# Nanobody mutants against Enhancer of rudimentary from Mucorales

Target, Enhancer of rudimentary: MGNHTILLLQAHPGQSSRTYFDFPTESEAMDHIAGLYEVRLAKENPNAGQVQYRAEDLFRFIDTYKEFVALVFDPNALTYQPRDKDWIKDRLIAHFSGQQAEELPPVNQQPRYNSSHHQRRRRH

Starting nanobody (numbered sequentially, as is the target): QVQLQESGGGLVQAGGSLRLSCVASGRTRKRRPLVWFRQAPGKERKFVAAIYSNQSDYAESVKGRFTISRDNAKNTVHLQMNSLKPEDTAVYYCHSGMYASGSYYWGKGTQVTVSS

A model of the two together, with the target as the first chain:
Amino acid sequence: MGNHTILLLQAHPGQSSRTYFDFPTESEAMDHIAGLYEVRLAKENPNAGQVQYRAEDLFRFIDTYKEFVALVFDPNALTYQPRDKDWIKDRLIAHFSGQQAEELPPVNQQPRYNSSHHQRRRRH
Amino acid sequence: QVQLQESGGGLVQAGGSLRLSCVASGRTRKRRPLVWFRQAPGKERKFVAAIYSNQSDYAESVKGRFTISRDNAKNTVHLQMNSLKPEDTAVYYCHSGMYASGSYYWGKGTQVTVSS
């Protein structure tokens, strides 16, 4: 029995932007949230050789949503617990820390780029 | 660091099928996004399909004809291309995005040529 998680998302005020996704675990829900952003970055930067982002960039993406809620099943209470954007951001930090240990060499970190210097989107 | 290698391209008649593969090696992440792009001669790279978490996304021009899938046991993503048209002629690239602090990586591409 895992922590089944439902994401309730609304990107814009219009009701046509309402959607939901369900996942067997919180970890899979966090992967989905990161994937939403990363696929958007790829679509927006089709000719970029390399694009990096910071957690703050993902958090700003989440903040553009009108609604962004996780309902996480609590097997002890047999109910779903609503979690807001701040909870989700904290869980994403923990999730990325686990994945970073798998992805980075022990010795080196990849360079980072501050989004305030404008380059999530580039044109030639 | 992640190495990506595409395969499965070739020459095919219109209406035919091809199956592309993208194999990731090196330090890799569970369920990371993988995106297929294509680039026709003299044109910009264009989005084709993506797989991430339990979701798939497709460009409108390939919807219903192409299917993206993942084989976690082999760390491989496939693009099944059916009902191919001459307009599908391009070099197909796979692309692996990273979470929070990662970098995008591109494969070398695989040529698909659809003859009329």

Every structure and binding effect described here was computed, not measured.

## A100->F

The modelled interface improved with A100->F in CDR3. Alanine had only grazed target Y53 and F96, whereas phenylalanine, in an adjusted pose, rested against target A55. A larger nonpolar group probably filled this hydrophobic patch better. The mutant became the template, the design on which further changes were made.

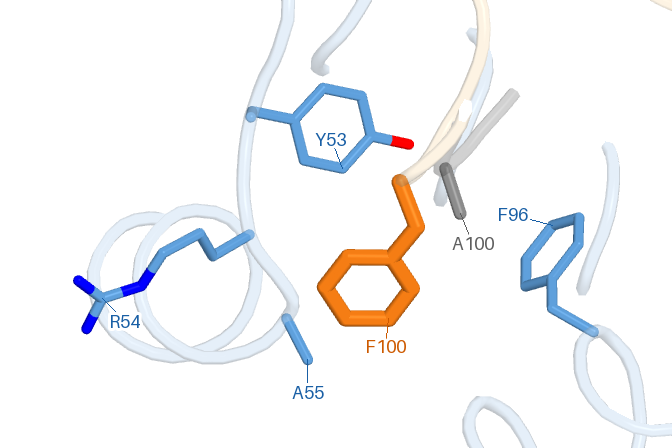
A100->F near target Y53, A55 and F96, with the old side chain gray, the new one orange and target residues blue. In every panel, a dashed line is a polar contact in that particular model; some don't hold up in repeat predictions, and the text doesn't count them.

## Y52->R

Y52->R in CDR2 was predicted to be strongly deleterious. Tyrosine had lain along a target helix, covering H32, G35, L36 and V39, and with arginine the nanobody could not be placed reliably. A long, charged side chain may have been a poor match for this largely nonpolar surface.

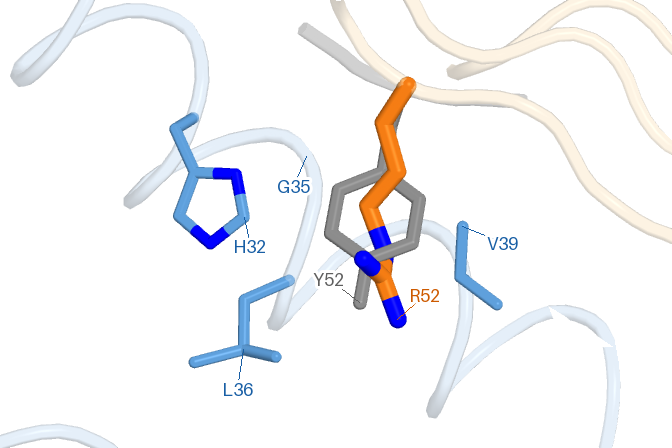
Y52->R with target H32, G35, L36 and V39.

## Y52->N

With Y52->N, the modelled interface improved. Asparagine gave up the ring's contacts with target L36 and V39, but stayed against G35 and hydrogen-bonded to both the backbone and side chain of target H32. As the nanobody resettled, its P33 reached target V39 and its Q55 hydrogen-bonded to target H32, while its N54 left target F23. A compact amide apparently suited the helix better than a broad ring. This became the template.

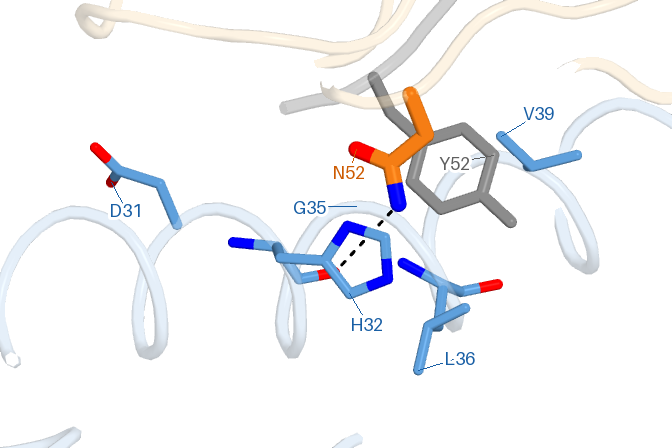
Y52->N beside target D31, H32, G35, L36 and V39.

## S53->H

S53->H, also in CDR2, was predicted to be deleterious. Histidine touched target F23 and H32 but lacked serine's hydrogen bond to H32, which may explain the setback. The pose moved too, undoing the contacts of binder CDR1 residues 26–28 with A101, E102 and L104 in the target's tail.

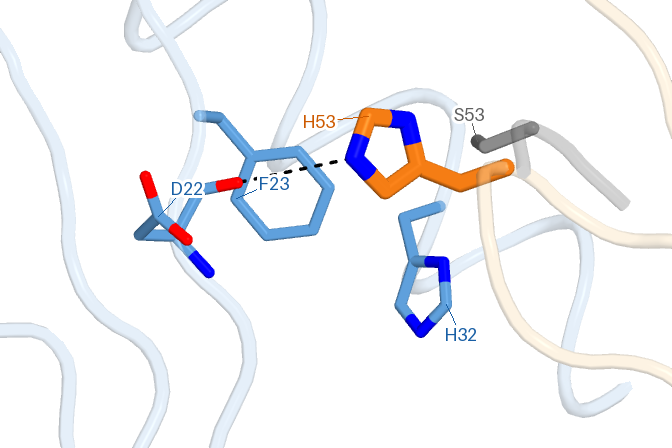
S53->H near target D22, F23 and H32.

## S101->T

The CDR3 change S101->T was predicted to be neutral. Serine had brushed target Q52 and Y53, and threonine just as lightly brushed Q52 and E103. The extra methyl group seemingly found little to do.

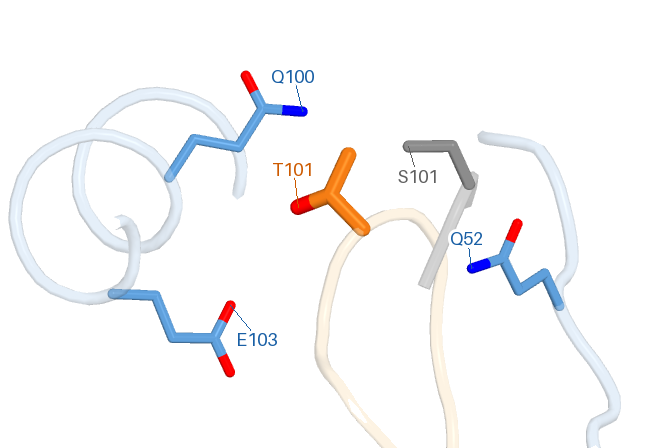
S101->T with target Q52, Q100 and E103.

## Y99->I

Y99->I in CDR3 left the modelled interface about as good as before. Isoleucine met target Y53 and F96 just as tyrosine had, suggesting that nonpolar bulk mattered here more than the ring or hydroxyl. The template kept tyrosine.

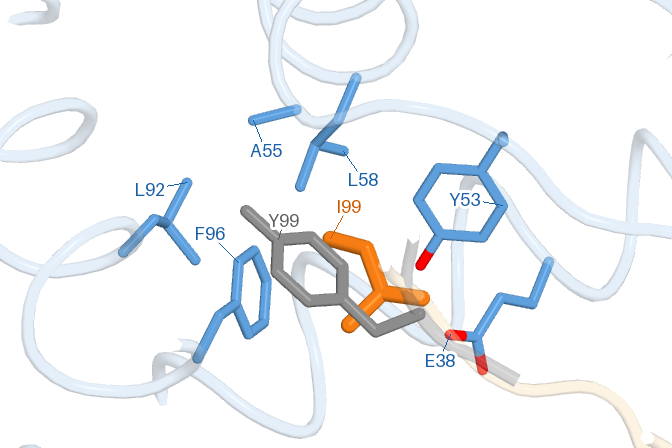
Y99->I among target E38, Y53, A55 and F96.

## Y105->F

Y105->F, at the end of CDR3, had no appreciable predicted effect. Neither ring made lasting contact with the target, so the hydroxyl was probably dispensable. Binder R27 lost touch with target A101 at no evident cost.

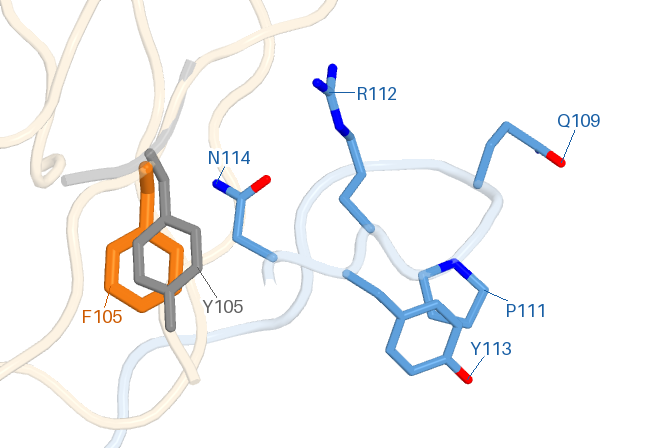
Y105->F with target Q109, P111, R112 and Y113.

## F100->L

The prediction for F100->L was neutral. Leucine leaned on target F96 where phenylalanine had touched A55, so either sizeable hydrophobe seemed to serve. The nanobody moved and binder residues 26–28 released the target's tail without a net penalty, a reason not to blame that loss alone for other outcomes.

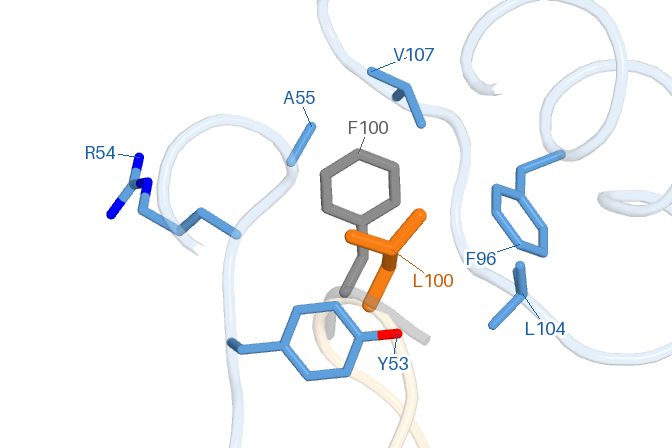
F100->L near target Y53, A55 and F96.

## R31->L/Y99->I

The modelled interface deteriorated with R31->L/Y99->I. In CDR1, R31 had formed a salt bridge with target D31, hydrogen-bonded to S27 and lain against E28; leucine kept none of this. Binder I99 touched target F96 but not Y53, and the altered pose lacked the tail contacts of binder residues 26–28. Since Y99->I alone had been neutral on this template, the likely cause was removing arginine from an acidic patch.

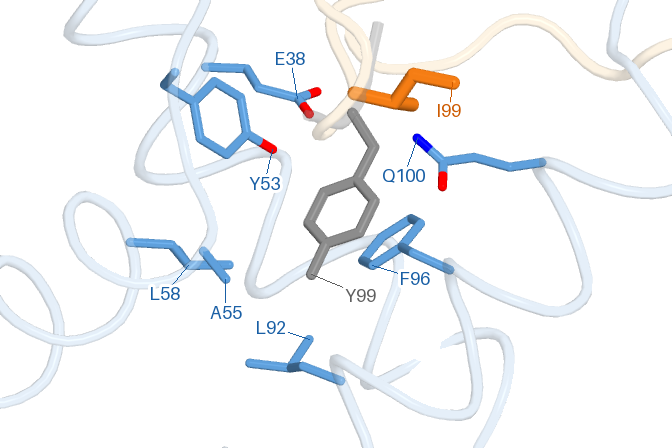
The Y99->I change of R31->L/Y99->I, with target E38, Y53, A55 and F96.

## S101->R

S101->R made little predicted difference. The new residue hydrogen-bonded to target Q52 through its backbone, which required no arginine side chain. In the rearranged complex, binder R32 gained a salt bridge to target E38 while residues 26–28 lost their tail contacts, and these effects may have cancelled.

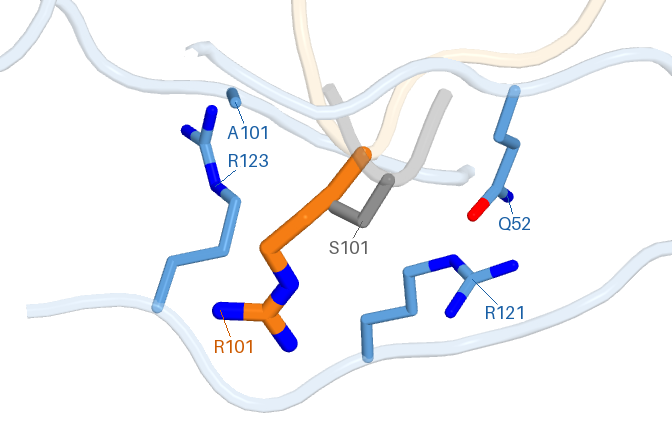
S101->R with target Q52, A101, R121 and R123.

## S53->D

For S53->D, the prediction was deleterious. Aspartate still hydrogen-bonded to target H32 but no longer nestled against it. The pose changed, bringing binder V35 onto target A42 and detaching binder residues 26–28 from the tail. Taken with the histidine mutant, this suggested that the site preferred a small, uncharged residue able to both bond to H32 and sit close to it.

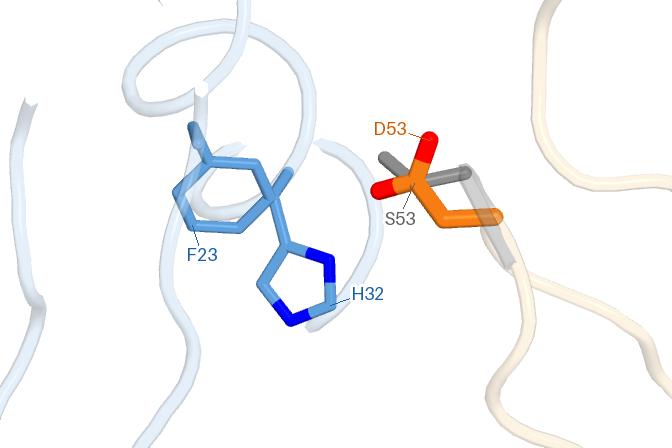
S53->D beside target F23 and H32.

## N52->K

N52->K made the modelled interface deteriorate sharply. Asparagine had hydrogen-bonded to target H32 and sat against G35, while lysine yielded no dependable binding arrangement. As arginine had done the same and tyrosine had been accommodated, the trouble was probably a positive charge on a long side chain, more than size alone.

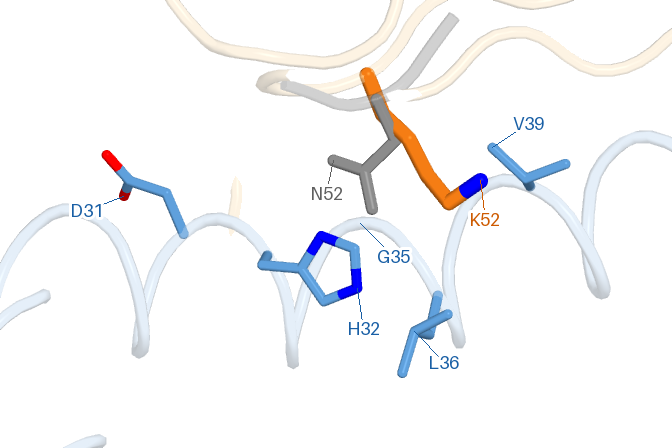
N52->K with target D31, H32, G35, L36 and V39.

## G26->R

In CDR1, G26->R was predicted to be neutral. Glycine had made a main-chain hydrogen bond with target L104, whereas arginine found no consistent partner. Binder R27 and T28 also left the tail as the pose changed, but binder R31 gained a salt bridge with target E28, perhaps compensating.

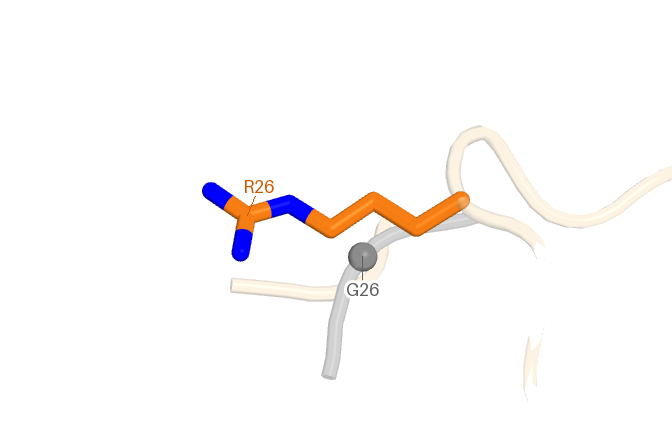
G26->R, with the old binder laid onto the new pose and no target residue close enough to draw.

## D57->F

The modelled interface held level with D57->F in CDR2. A salt bridge to target K43 was traded for nonpolar contact with target V39. CDR1 also reorganized in the new pose: residues 26–28 let go of the tail, R29 paired with target E103, and R32 hydrogen-bonded to target Q99. The K43 salt bridge thus appeared replaceable.

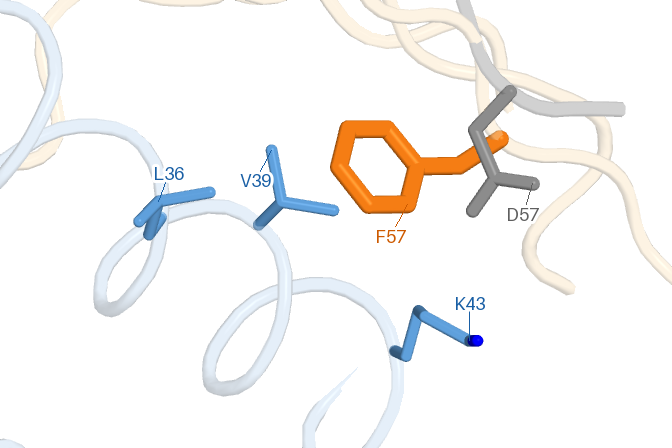
D57->F near target L36, V39 and K43.

## S101->H

S101->H was another predicted neutral change. Like serine, histidine only skimmed target Q52 and Y53, consistent with a position at the rim of the interface.

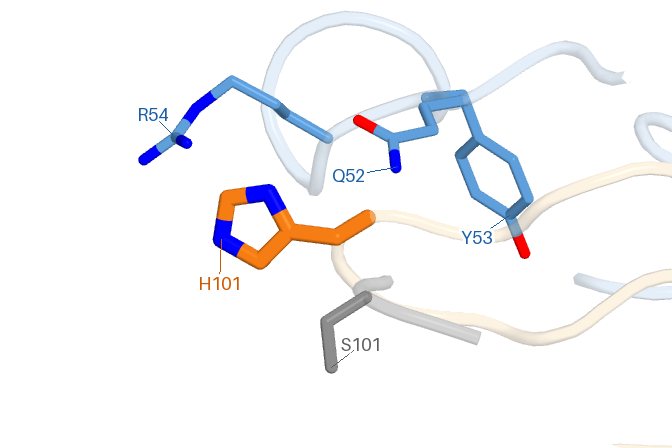
S101->H with target Q52, Y53 and R54.

## Y104->S

Y104->S in CDR3 was predicted to be beneficial. Tyrosine had rested against target V51. Serine hydrogen-bonded to the V51 backbone through both its hydroxyl and its main chain, and its backbone also bonded to target Q50. Binder framework residue W106 added a hydrogen bond to the backbone of target G49. Removing the ring probably let CDR3 lie closer to this stretch of the target. The mutant became the template.

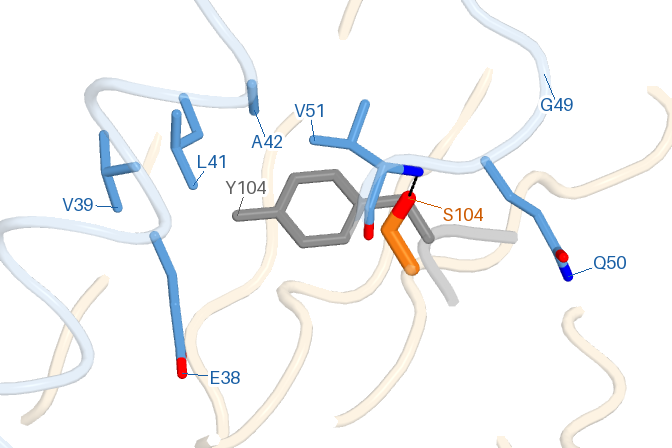
Y104->S with target A42, G49, Q50 and V51.

## Y99->K

With Y99->K, the modelled interface deteriorated. In this template, tyrosine only lightly touched target E38 and Y53. Lysine contacted target F96 and hydrogen-bonded to target Q99, while binder W106 lost contact with target P46. These contacts did not clearly explain the result, though the earlier tolerance of isoleucine hinted that charge was unwelcome in these nonpolar surroundings.

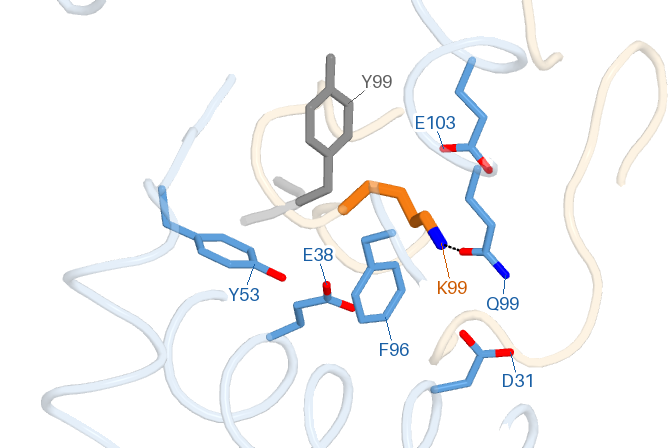
Y99->K among target E38, Y53, F96 and Q99.

## T28->P/M98->S

Together, T28->P/M98->S were predicted to be neutral. In CDR1, proline, which has no backbone NH, lost threonine's main-chain bond to target E102 and its contact with target L104. In CDR3, methionine had fitted against target E38, L41, V51 and Y53, while serine made only glancing contacts. The nanobody shifted, and its R29 left target F96. New interactions, from binder R32 to target E38 and binder R45 to the backbone of target P46, may have offset the losses, but neither change was tested alone.

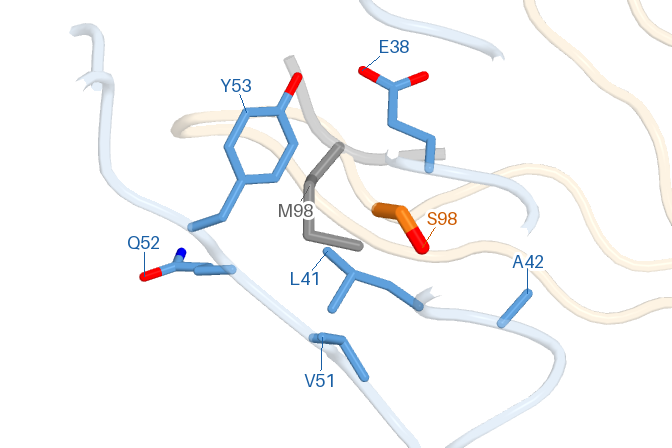
The M98->S change of T28->P/M98->S, with target E38, L41, V51 and Y53.

## R32->Y/S101->R

The modelled interface improved with R32->Y/S101->R, although the contacts offered little explanation. In CDR1, R32 had had no regular partner and tyrosine merely grazed target L104. Binder S101 had brushed target Y53, and arginine there made no lasting contact. S101->R had been neutral on an earlier template, but R32->Y was never tried alone, so neither could be credited separately. Both were kept.

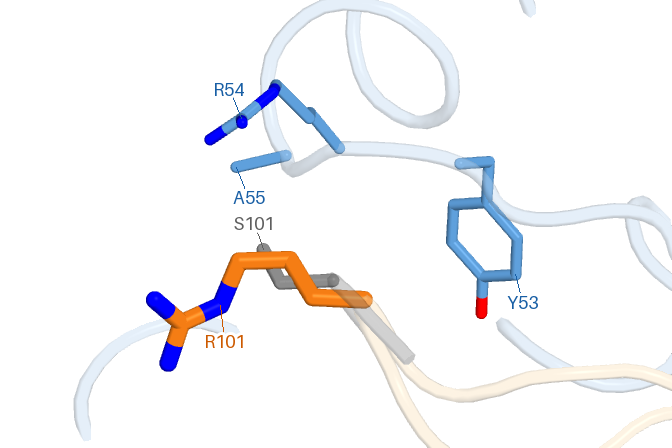
The S101->R change of R32->Y/S101->R, with target Y53, R54 and A55.

## The resulting design

The best design overall carried R32->Y/Y52->N/A100->F/S101->R/Y104->S. Its interface was confidently modelled and predicted to be far better than the starting one.

Final nanobody: QVQLQESGGGLVQAGGSLRLSCVASGRTRKRYPLVWFRQAPGKERKFVAAINSNQSDYAESVKGRFTISRDNAKNTVHLQMNSLKPEDTAVYYCHSGMYFRGSSYWGKGTQVTVSS

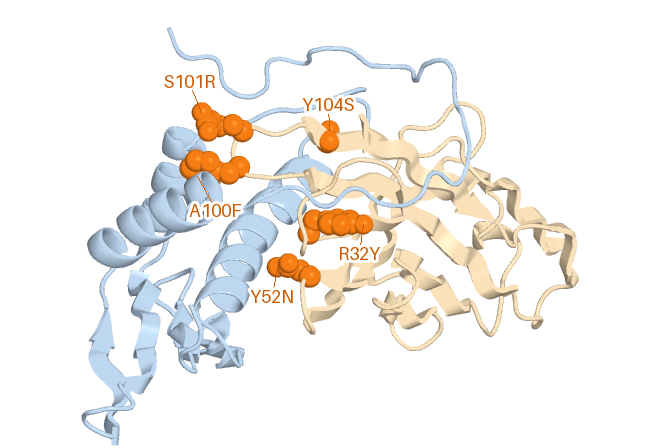
The final complex, with the target pale blue, the binder pale orange and side chains that differ from the start as orange spheres.

## What this target wants from a binder

At target H32, the predictions favored compact, uncharged hydrogen-bonding residues: binder N52 and S53, supported by Q55. Arginine or lysine at 52 was the most damaging choice, and histidine or aspartate at 53 was also unfavorable. Nearby, they favored keeping binder R31 against target E28 and D31.

Around target Y53, A55 and F96, the predictions favored sizeable hydrophobes: tyrosine or isoleucine at binder 99, and phenylalanine or leucine at 100. Lysine at 99 was best avoided. At binder 104 they preferred a small serine that could bond to the backbone of target V51. Binder framework residues F37, R45, F47 and W106 covered the target's A42–G49 region, but were never varied.

Binder positions 26, 57, 101 and 105 tolerated the changes tried, and CDR1's hold on the target's tail could be lost without a predicted penalty. R32->Y/S101->R was favored as a pair, for reasons that remained unclear.